# Substitutions in an antibody Fv modelled against a bacterial GIY-YIG nuclease family protein

The target was a bacterial protein of the GIY-YIG nuclease family, possibly a single domain of it. The site comprised the C-terminal loop of this sequence and neighbouring helix and strand residues. All structures and outcomes were computed, and none was confirmed by experiment.

Target sequence: MSWFTYLVECSDGSYYVGITKDLASRVAEHNAGKGASWTRIRRPVKLRFAQPFPSKSDARKREAEIKGWRREKKEALWRSAVNVLGSPG

Starting Fv: VH: EVQLVESGGGVVQPGRSLRLSCAASGFTDDGYGLHWVRQAPGKGLEWVAVIFVKGGYIYYADSVKGRFTISRDNSKSTLYLQMNNLRAEDTAVYYCARSPGGSGSGSPYNPWLLAYWGQGTLVTVSS VL: QSVLTQPPSVSAAPGQKVTISCSGSSSNIGYGYVSWYQQLPGTAPKLLIYDNSKRPSGIPDRFSGSKSGTSATLGITGLQTGDEADYYCGTLDLSKMVLVFGGGTKLTVL

Backbone model:
């Protein structure tokens, strides 16, 4: 069982970074307005990136790191080899 | 030119173990997912497991979790599937499959896309 | 029981068009990128369509793919007897982080 650090693209083009054990359920929560206050008024959201970690603590560290990045660096995560979702060509 | 060749299939009794190998050749990049997929006689495809080359992530189908172990040997370009406590329902042709390479050369990165397949090796679990 | 649902068989005459459906859920087709695989009799599967609608090099444009909501469709026009095969859809399922396939569709060209 893994924890994921994930990134969604919101309807206004902003990004939201979080952690979860269940990517499908968490994205559904965001789109139902039951996620974070940021995403609630910026629906629908689209899952772009996920990276697995063995612990919640590791996922939190990665979340904090990514939150501090500029937009262009966050966007590069889509195509990175650590993205378990893959990136369409 | 690129090639995947499975080996190690055979006839074994229930409860026994078997180790499958997949030799890869002709590939020039390292950023991919390596998979096992099986097909029981007369049935459809069933995905078994993946190992990601970068990051070392491993996922299994529920039907094999705890009994099968996917691994690789980087020095020999070989993917393995260790199959323990085999059951009759594990009888199948086992395919090795590989995603396309990494994203740096303009190719799409999708570790879940089975772009290359071997010809398979038959495992029969019978008493 | 396959996670993705396909018709067990379809048939059409040479030169005609056929479509093969693939039905899933929000955790797989709804979020994933659908691929299609062709398996000719006695052979290994081969990638036919990726990223919902894209063709690898060497696949003729009479093969097409599309996705809408939680369903995907493979289209084949100008049917040839060499198209007789089993066809499988596949995609990532986010709920378990596994690859899931449809049950397969046997295409017969009559």
């Amino acid at each position: 069982m893994s924890w994921f650090t994930y990134l969604v693209e919101c309807s206004d083009g902003s990004y939201y970074v979080g952690i979860t054990k269940d990517l499908a359920s968490r994205v559904a929560e965001h789109n139902a307005g039951k996620g974070a206050s940021w995403t609630r008024i910026r629906r629908p959201v689209k899952l772009r990136f996920a990276q697995p970690f063995p612990s919640k603590s590791d996922a939190r560290k990665r979340e904090a790191e990514i939150k501090g990045w500029r937009r262009e660096k966050k966007e590069a995560l889509w195509r990175s080899a650590v993205n378990v979702l893959g990136s369409p060509g | 030119e690129v090639q995947l060749v499975e080996s190690g299939g055979g006839v074994v009794q229930p409860g026994r173990s078997l180790r499958l190998s997949c030799a890869a050749s002709g590939f020039t990049d390292d950023g991919y997912g390596l998979h096992w997929v099986r097909q029981a006689p007369g049935k459809g495809l069933e995905w078994v497991a993946v190992i990601f080359v970068k990051g070392g992530y491993i996922y299994y189908a529920d039907s094999v979790k705890g009994r099968f172990t996917i691994s690789r040997d980087n020095s020999k370009s070989t993917l393995y599937l260790q199959m323990n406590n085999l059951r009759a329902e594990d009888t199948a042709v086992y395919y090795c499959a590989r995603s396309p390479g990494g994203s740096g050369s303009g190719s799409p990165y999708n570790p879940w896309l089975l772009a290359y397949w071997g010809q398979g090796t038959l495992v029969t679990v019978s008493s | 029981q396959s996670v993705l649902t396909q018709p067990p068989s379809v048939s059409a005459a040479p030169g005609q068009k056929v479509t093969i459906s693939c039905s899933g859920s929000s955790s797989n087709i709804g979020y994933g990128y659908v691929s299609w695989y062709q398996q000719l009799p006695g052979t290994a599967p081969k990638l036919l369509i990726y990223d919902n609608s894209k063709r690898p090099s060497g696949i003729p444009d009479r093969f097409s793919g599309s996705k809408s909501g939680t369903s995907a469709t493979l289209g084949i026009t100008g049917l040839q007897t060499g198209d007789e095969a089993d066809y499988y859809c596949g995609t990532l399922d986010l709920s378990k982080m596994v690859l899931v396939f449809g049950g397969g569709t046997k295409l017969t060209v009559l």

Residues were numbered sequentially along each chain. Each mutant was built on and compared with the current lead, initially the starting Fv.

## 1. Heavy-chain S103Y + light-chain Y31L

Heavy-chain Ser103 had no steady target contact, while light-chain Tyr31 rested on target Val27. The modelled interface improved, and both substitutions were carried forward. Tyr103 made no steady contact either, whereas Leu31 covered target Ala24 and Val27. Leucine may have suited this nonpolar helix face, although neither substitution was tested alone.

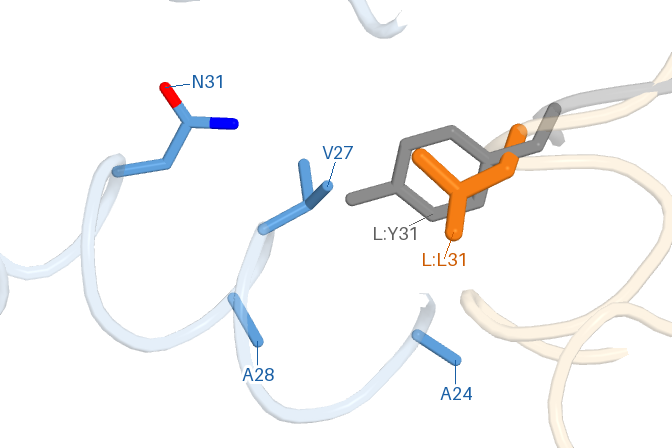
Light-chain Y31L (old side chain gray, new orange) with target Ala24, Val27, Ala28 and Asn31 (blue). In every panel, a dashed line is a polar contact in that particular model; a bond that most other predictions lack is treated as absent in the text.

## 2. Light-chain L92N

Leu92, in CDR-L3, only grazed target Leu85. Predicted binding was sharply reduced. Asn92 grazed the same residue, and light-chain Leu94 lost contact with target Leu23. Such small changes hardly explained the penalty, but a polar amide may have disturbed nonpolar packing that supported the loop.

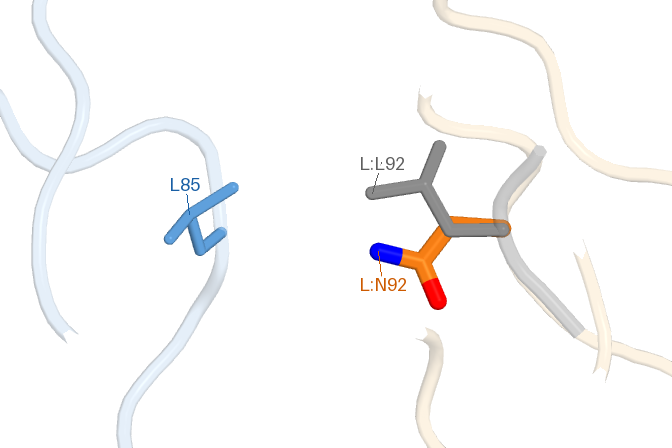
Light-chain L92N with target Leu85.

## 3. Light-chain Y33W + S95T

Tyr33 lay against target Pro88, and Ser95 brushed target Asp22 and Ala24. The mutant ranked worse. Both larger side chains kept the same partners, and light-chain Leu92 gained packing with target Leu85, so the contacts did not account for the decline.

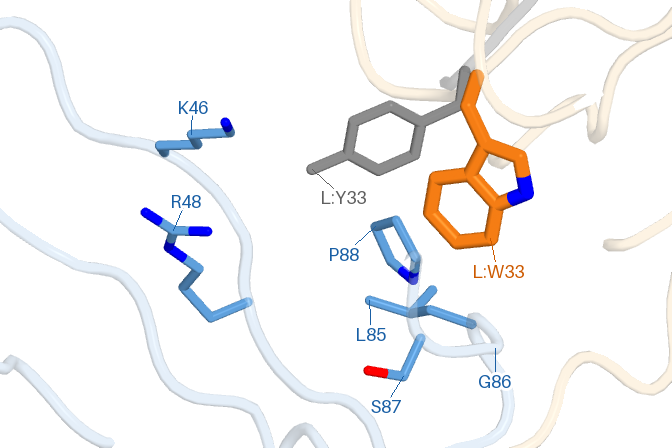
Light-chain Y33W with target Leu85, Gly86, Ser87 and Pro88.

## 4. Light-chain S95R

Ser95 sat in CDR-L3, at the fringe of target Asp22 and Ala24. With arginine there, the modelled interface deteriorated. Arg95 also reached target Met1 and Ser25, but all its contacts were marginal and no salt bridge to Asp22 appeared. The long side chain probably found no settled position.

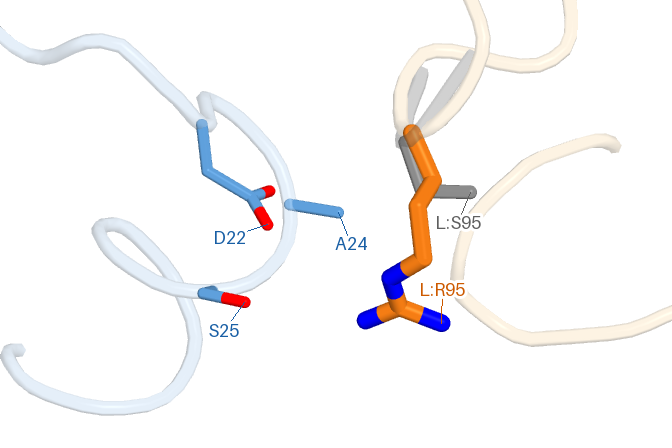
Light-chain S95R with target Asp22, Ala24 and Ser25.

## 5. Heavy-chain Y57R + Y109F

Tyr57 packed against target Pro52 and Val84 and hydrogen-bonded to the Val82 backbone. Tyr109 contacted target Ser80 and Ala81, with hydrogen bonds to the Ala81 and Ser87 backbones. This pair ranked far worse. Arg57 retained only Pro52, while Phe109 lost the Ala81 bond but kept its packing and the Ser87 bond. Arginine plausibly made a poor replacement for a ring on this nonpolar patch.

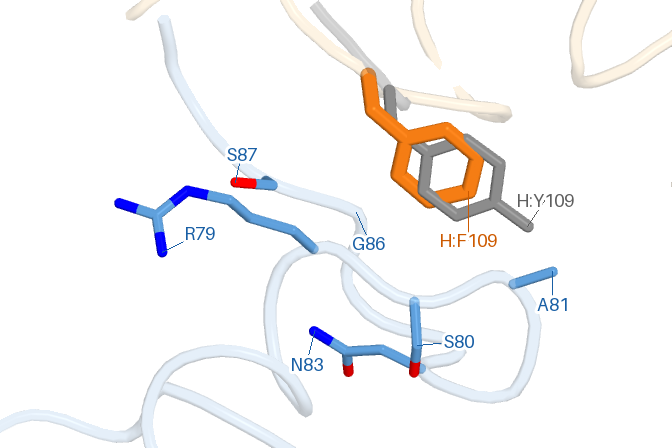
Heavy-chain Y109F with target Ser80, Ala81, Gly86 and Ser87.

## 6. Heavy-chain G55T

Gly55, in CDR-H2, made no steady contact with the target. Predicted binding was improved, and this mutant became the current lead. Thr55 packed against target Ala81 and Val82, suggesting that its short, branched side chain filled vacant space beside these nonpolar residues.

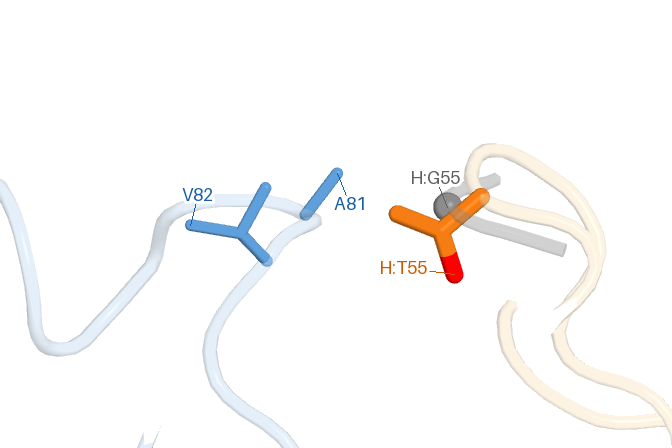
Heavy-chain G55T with target Ala81 and Val82.

## 7. Light-chain Y33V + L94A

Tyr33 contacted target Pro88, and Leu94 contacted target Leu23. The modelled interface deteriorated severely. The pose shifted, leaving Val33 without a steady partner and Ala94 barely reaching target Arg43. Heavy-chain Thr55 also lost target Ala81, and light-chain Asp51 lost Pro88. Shrinking both side chains probably removed packing that positioned the Fv.

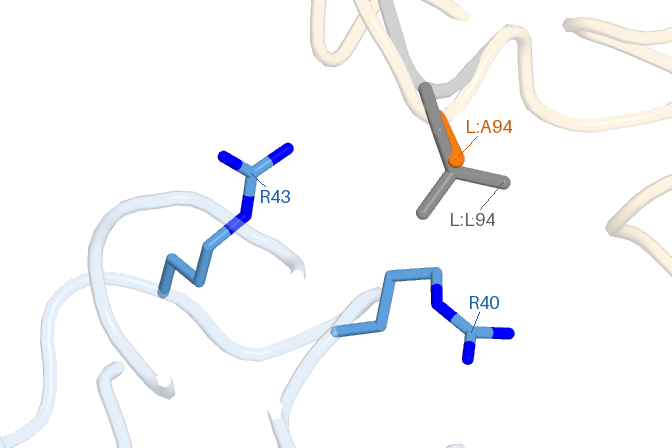
Light-chain L94A with target Arg40 and Arg43, the earlier binder superposed on the mutant's pose.

## 8. Light-chain P56A

Pro56, in CDR-L2, had no steady target partner. Predicted binding was essentially unchanged, and the lead was kept. Ala56 had no partner either, consistent with a position outside the interface.

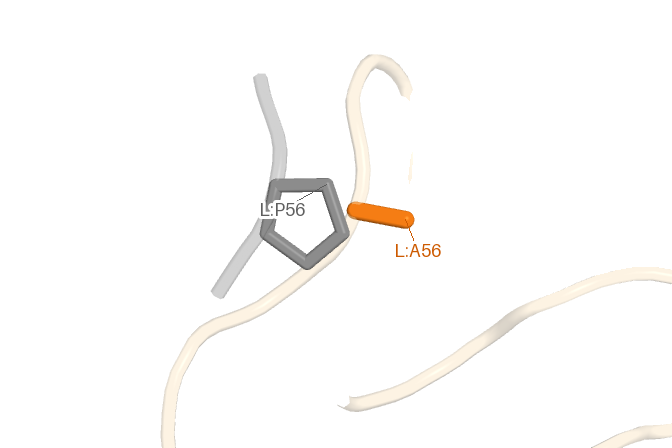
Light-chain P56A, with no target residue near enough to draw.

## 9. Heavy-chain T55N + Y109F + N110G

Thr55 lay against target Ala81 and Val82. Tyr109 contacted target Gly86 and hydrogen-bonded to the Asn83 and Ser87 backbones, while Asn110 skimmed Gly86. The mutant ranked far worse. Its placement was too uncertain to assign contacts. A more polar residue 55 or a more flexible CDR-H3 could have contributed.

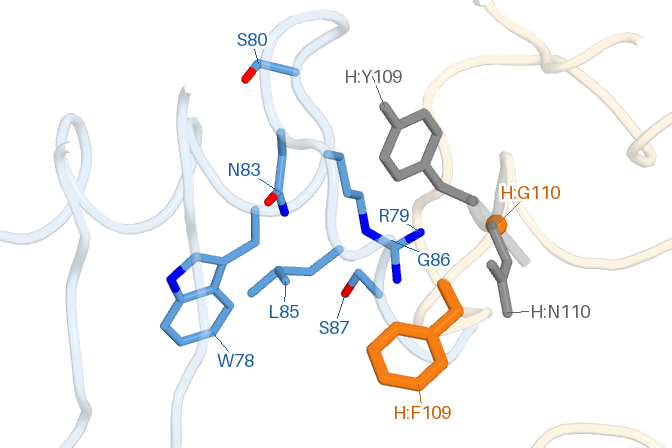
Heavy-chain Y109F + N110G, superposed on the earlier pose, with target Asn83, Gly86 and Ser87.

## 10. Heavy-chain Y109F + light-chain D51N

Heavy-chain Tyr109 engaged target Asn83, Gly86 and Ser87, and light-chain Asp51 rested on target Pro88. The modelled interface held roughly steady, so neither substitution was retained. Phe109 lost the Asn83 bond but kept the backbone pairing with Ser87 and packed against target Arg79, Gly86 and Ser87. New backbone-directed hydrogen bonds, from Asn51 to Pro88 and from heavy-chain Tyr32 to target Ser80 and Ala81, may have offset any loss.

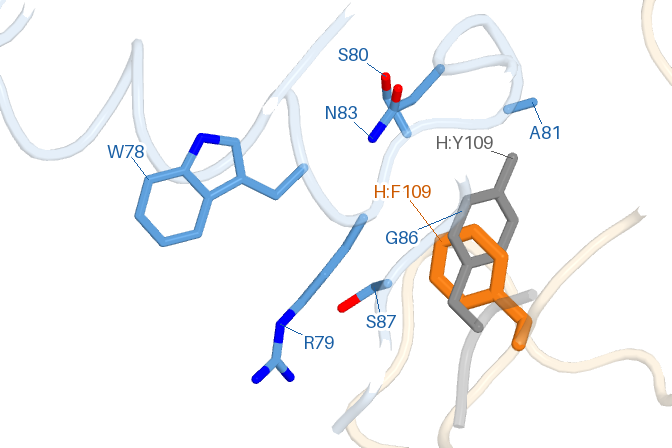
Heavy-chain Y109F with target Arg79, Asn83, Gly86 and Ser87.

## 11. Heavy-chain Y59F + G102A + P108K

Tyr59 lightly touched target Phe4, Pro52 and Val84, Gly102 had no steady contact, and Pro108 skimmed target Ser87 and Gly89. The combination ranked better and became the current lead. Phe59 packed against all three nonpolar residues, Lys108 hydrogen-bonded to the Gly89 backbone, and Ala102 stayed clear. Heavy-chain Tyr57 also gained a hydrogen bond to target Gln51. Losing a hydroxyl may have let ring 59 sit closer, and lysine supplied a donor that proline lacked, but their shares were unresolved.

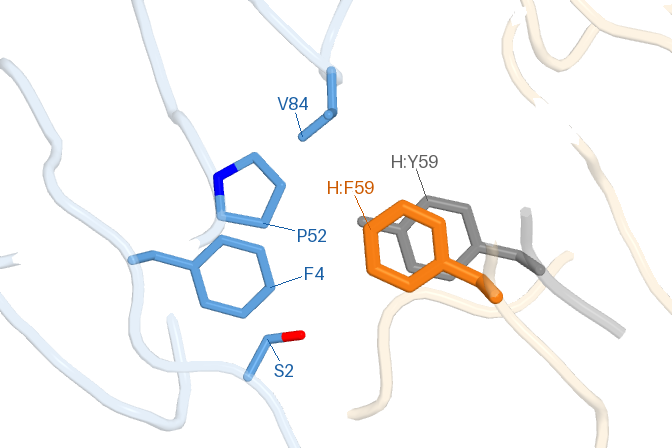
Heavy-chain Y59F with target Phe4, Pro52 and Val84.

## 12. Heavy-chain Y109F

Tyr109 now lay along target Arg79, Gly86 and Ser87, hydrogen-bonding to the Ser80 and Ser87 backbones. The mutant ranked about level with the lead and was not adopted. Phe109 gave up Arg79 and Ser80 but preserved the Gly86 and Ser87 interactions. The hydroxyl thus appeared dispensable, pointing to the accompanying substitutions as likelier causes of the losses in mutants 5 and 9.

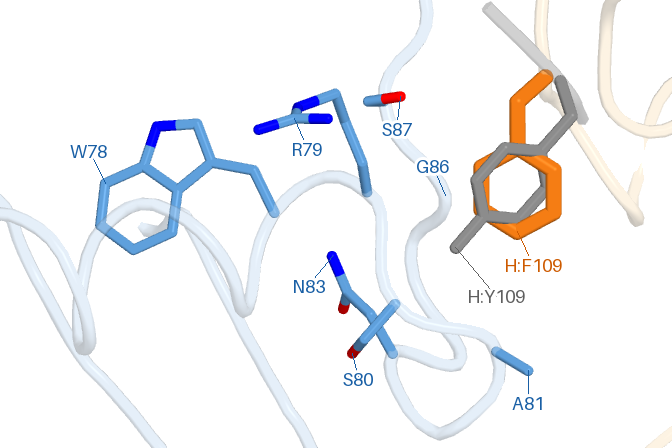
Heavy-chain Y109F with target Arg79, Ser80, Gly86 and Ser87.

## 13. Light-chain L94F

Leu94 formed backbone-to-backbone hydrogen bonds with target Leu23 and Ala24. Predicted binding was about the same, and leucine stayed. Phe94 kept only the Ala24 bond but packed against target Ala24, Leu47 and Leu85, apparently an even exchange.

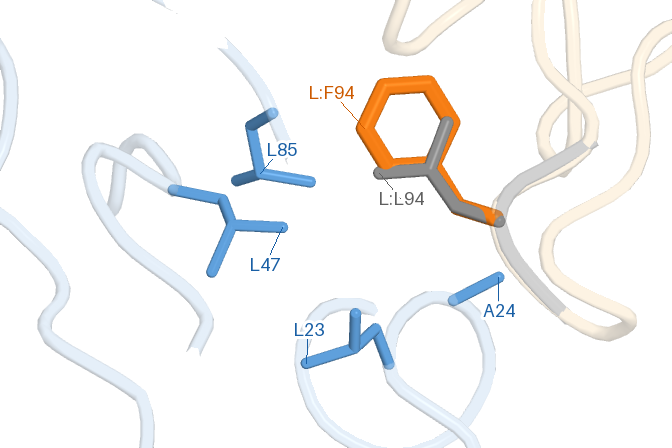
Light-chain L94F with target Leu23, Ala24, Leu47 and Leu85.

## 14. Heavy-chain F59L

Phe59 covered target Phe4, Pro52 and Val84. The modelled interface deteriorated. Leu59 held none of these contacts, and heavy-chain Tyr57 lost target Gln51 and Val82 while gaining a hydrogen bond to target Ser2. Leucine, although nonpolar, probably lacked the reach and flat face of the ring.

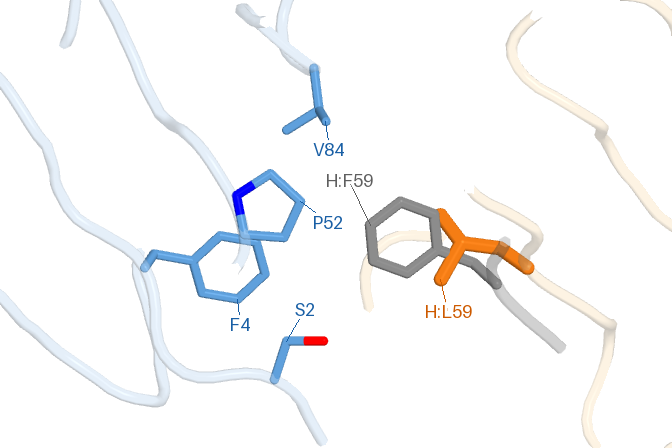
Heavy-chain F59L with target Phe4, Pro52 and Val84.

## 15. Heavy-chain F59Y + K108P

These reversions replaced Phe59, on the target's Phe4 patch, and Lys108, bonded to target Gly89. Predicted binding was reduced. Both restored residues made only glancing contacts, and light-chain Tyr33 and Asp51 also lost their Gly89 interactions. Since heavy-chain Ala102 remained, the gain in mutant 11 seemed to depend on Phe59, Lys108 or both.

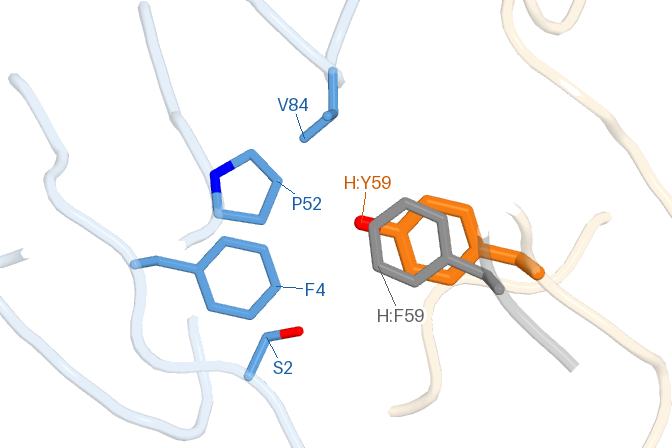
Heavy-chain F59Y with target Phe4, Pro52 and Val84.

## 16. Heavy-chain F59Y + light-chain L31F + Y33D

Heavy-chain Phe59 contacted target Phe4, Pro52 and Val84, light-chain Leu31 contacted target Ala24, and light-chain Tyr33 covered target Pro88 and Gly89. The mutant ranked far worse. Tyr59 again sat loosely, Phe31 moved to target Leu47 and Leu85, and Asp33 scarcely reached Pro88. Heavy-chain Lys108 also lost its Gly89 bond. A short carboxylate was probably ill suited to covering a proline, although no substitution was isolated.

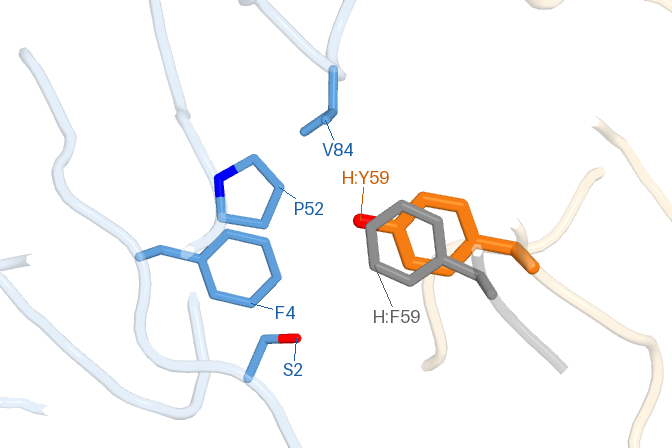
Heavy-chain F59Y with target Phe4, Pro52 and Val84.

## Final design and preferences of the target

Mutant 11 was the best design overall, ranking far better than the starting Fv with a confidently predicted interface. It carried heavy-chain G55T + Y59F + G102A + S103Y + P108K and light-chain Y31L.

Final Fv: VH: EVQLVESGGGVVQPGRSLRLSCAASGFTDDGYGLHWVRQAPGKGLEWVAVIFVKTGYIFYADSVKGRFTISRDNSKSTLYLQMNNLRAEDTAVYYCARSPGAYGSGSKYNPWLLAYWGQGTLVTVSS VL: QSVLTQPPSVSAAPGQKVTISCSGSSSNIGLGYVSWYQQLPGTAPKLLIYDNSKRPSGIPDRFSGSKSGTSATLGITGLQTGDEADYYCGTLDLSKMVLVFGGGTKLTVL

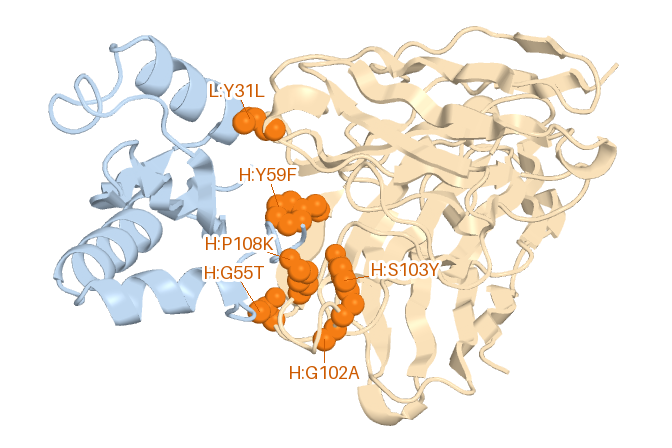
The final complex, with the target pale blue, the binder pale orange and the substituted side chains as orange spheres.

The predictions favored aromatic cover for target Phe4, Pro52 and Val84, chiefly from heavy-chain Tyr57 and Phe59, with compact Thr55 beside target Ala81 and Val82. Along the target's C-terminal loop they favored hydrogen bonds to exposed backbone: heavy-chain Trp112 to Val84, heavy-chain Tyr109 to Ser87, and heavy-chain Lys108 with light-chain Asp51 and Lys54 to Gly89. Heavy-chain position 109 accepted tyrosine or phenylalanine. In the light chain, they favored Tyr33 over target Pro88, leucine at 31 and 92, leucine or phenylalanine at 94, and a small serine at 95 beside target Asp22.

The clearest substitutions to avoid, each unfavorable alone in the predictions, were light-chain L92N and S95R and heavy-chain F59L. Heavy-chain Y57R, replacement of light-chain Tyr33 and shortening of light-chain Leu94 were also disfavored, but only within combinations.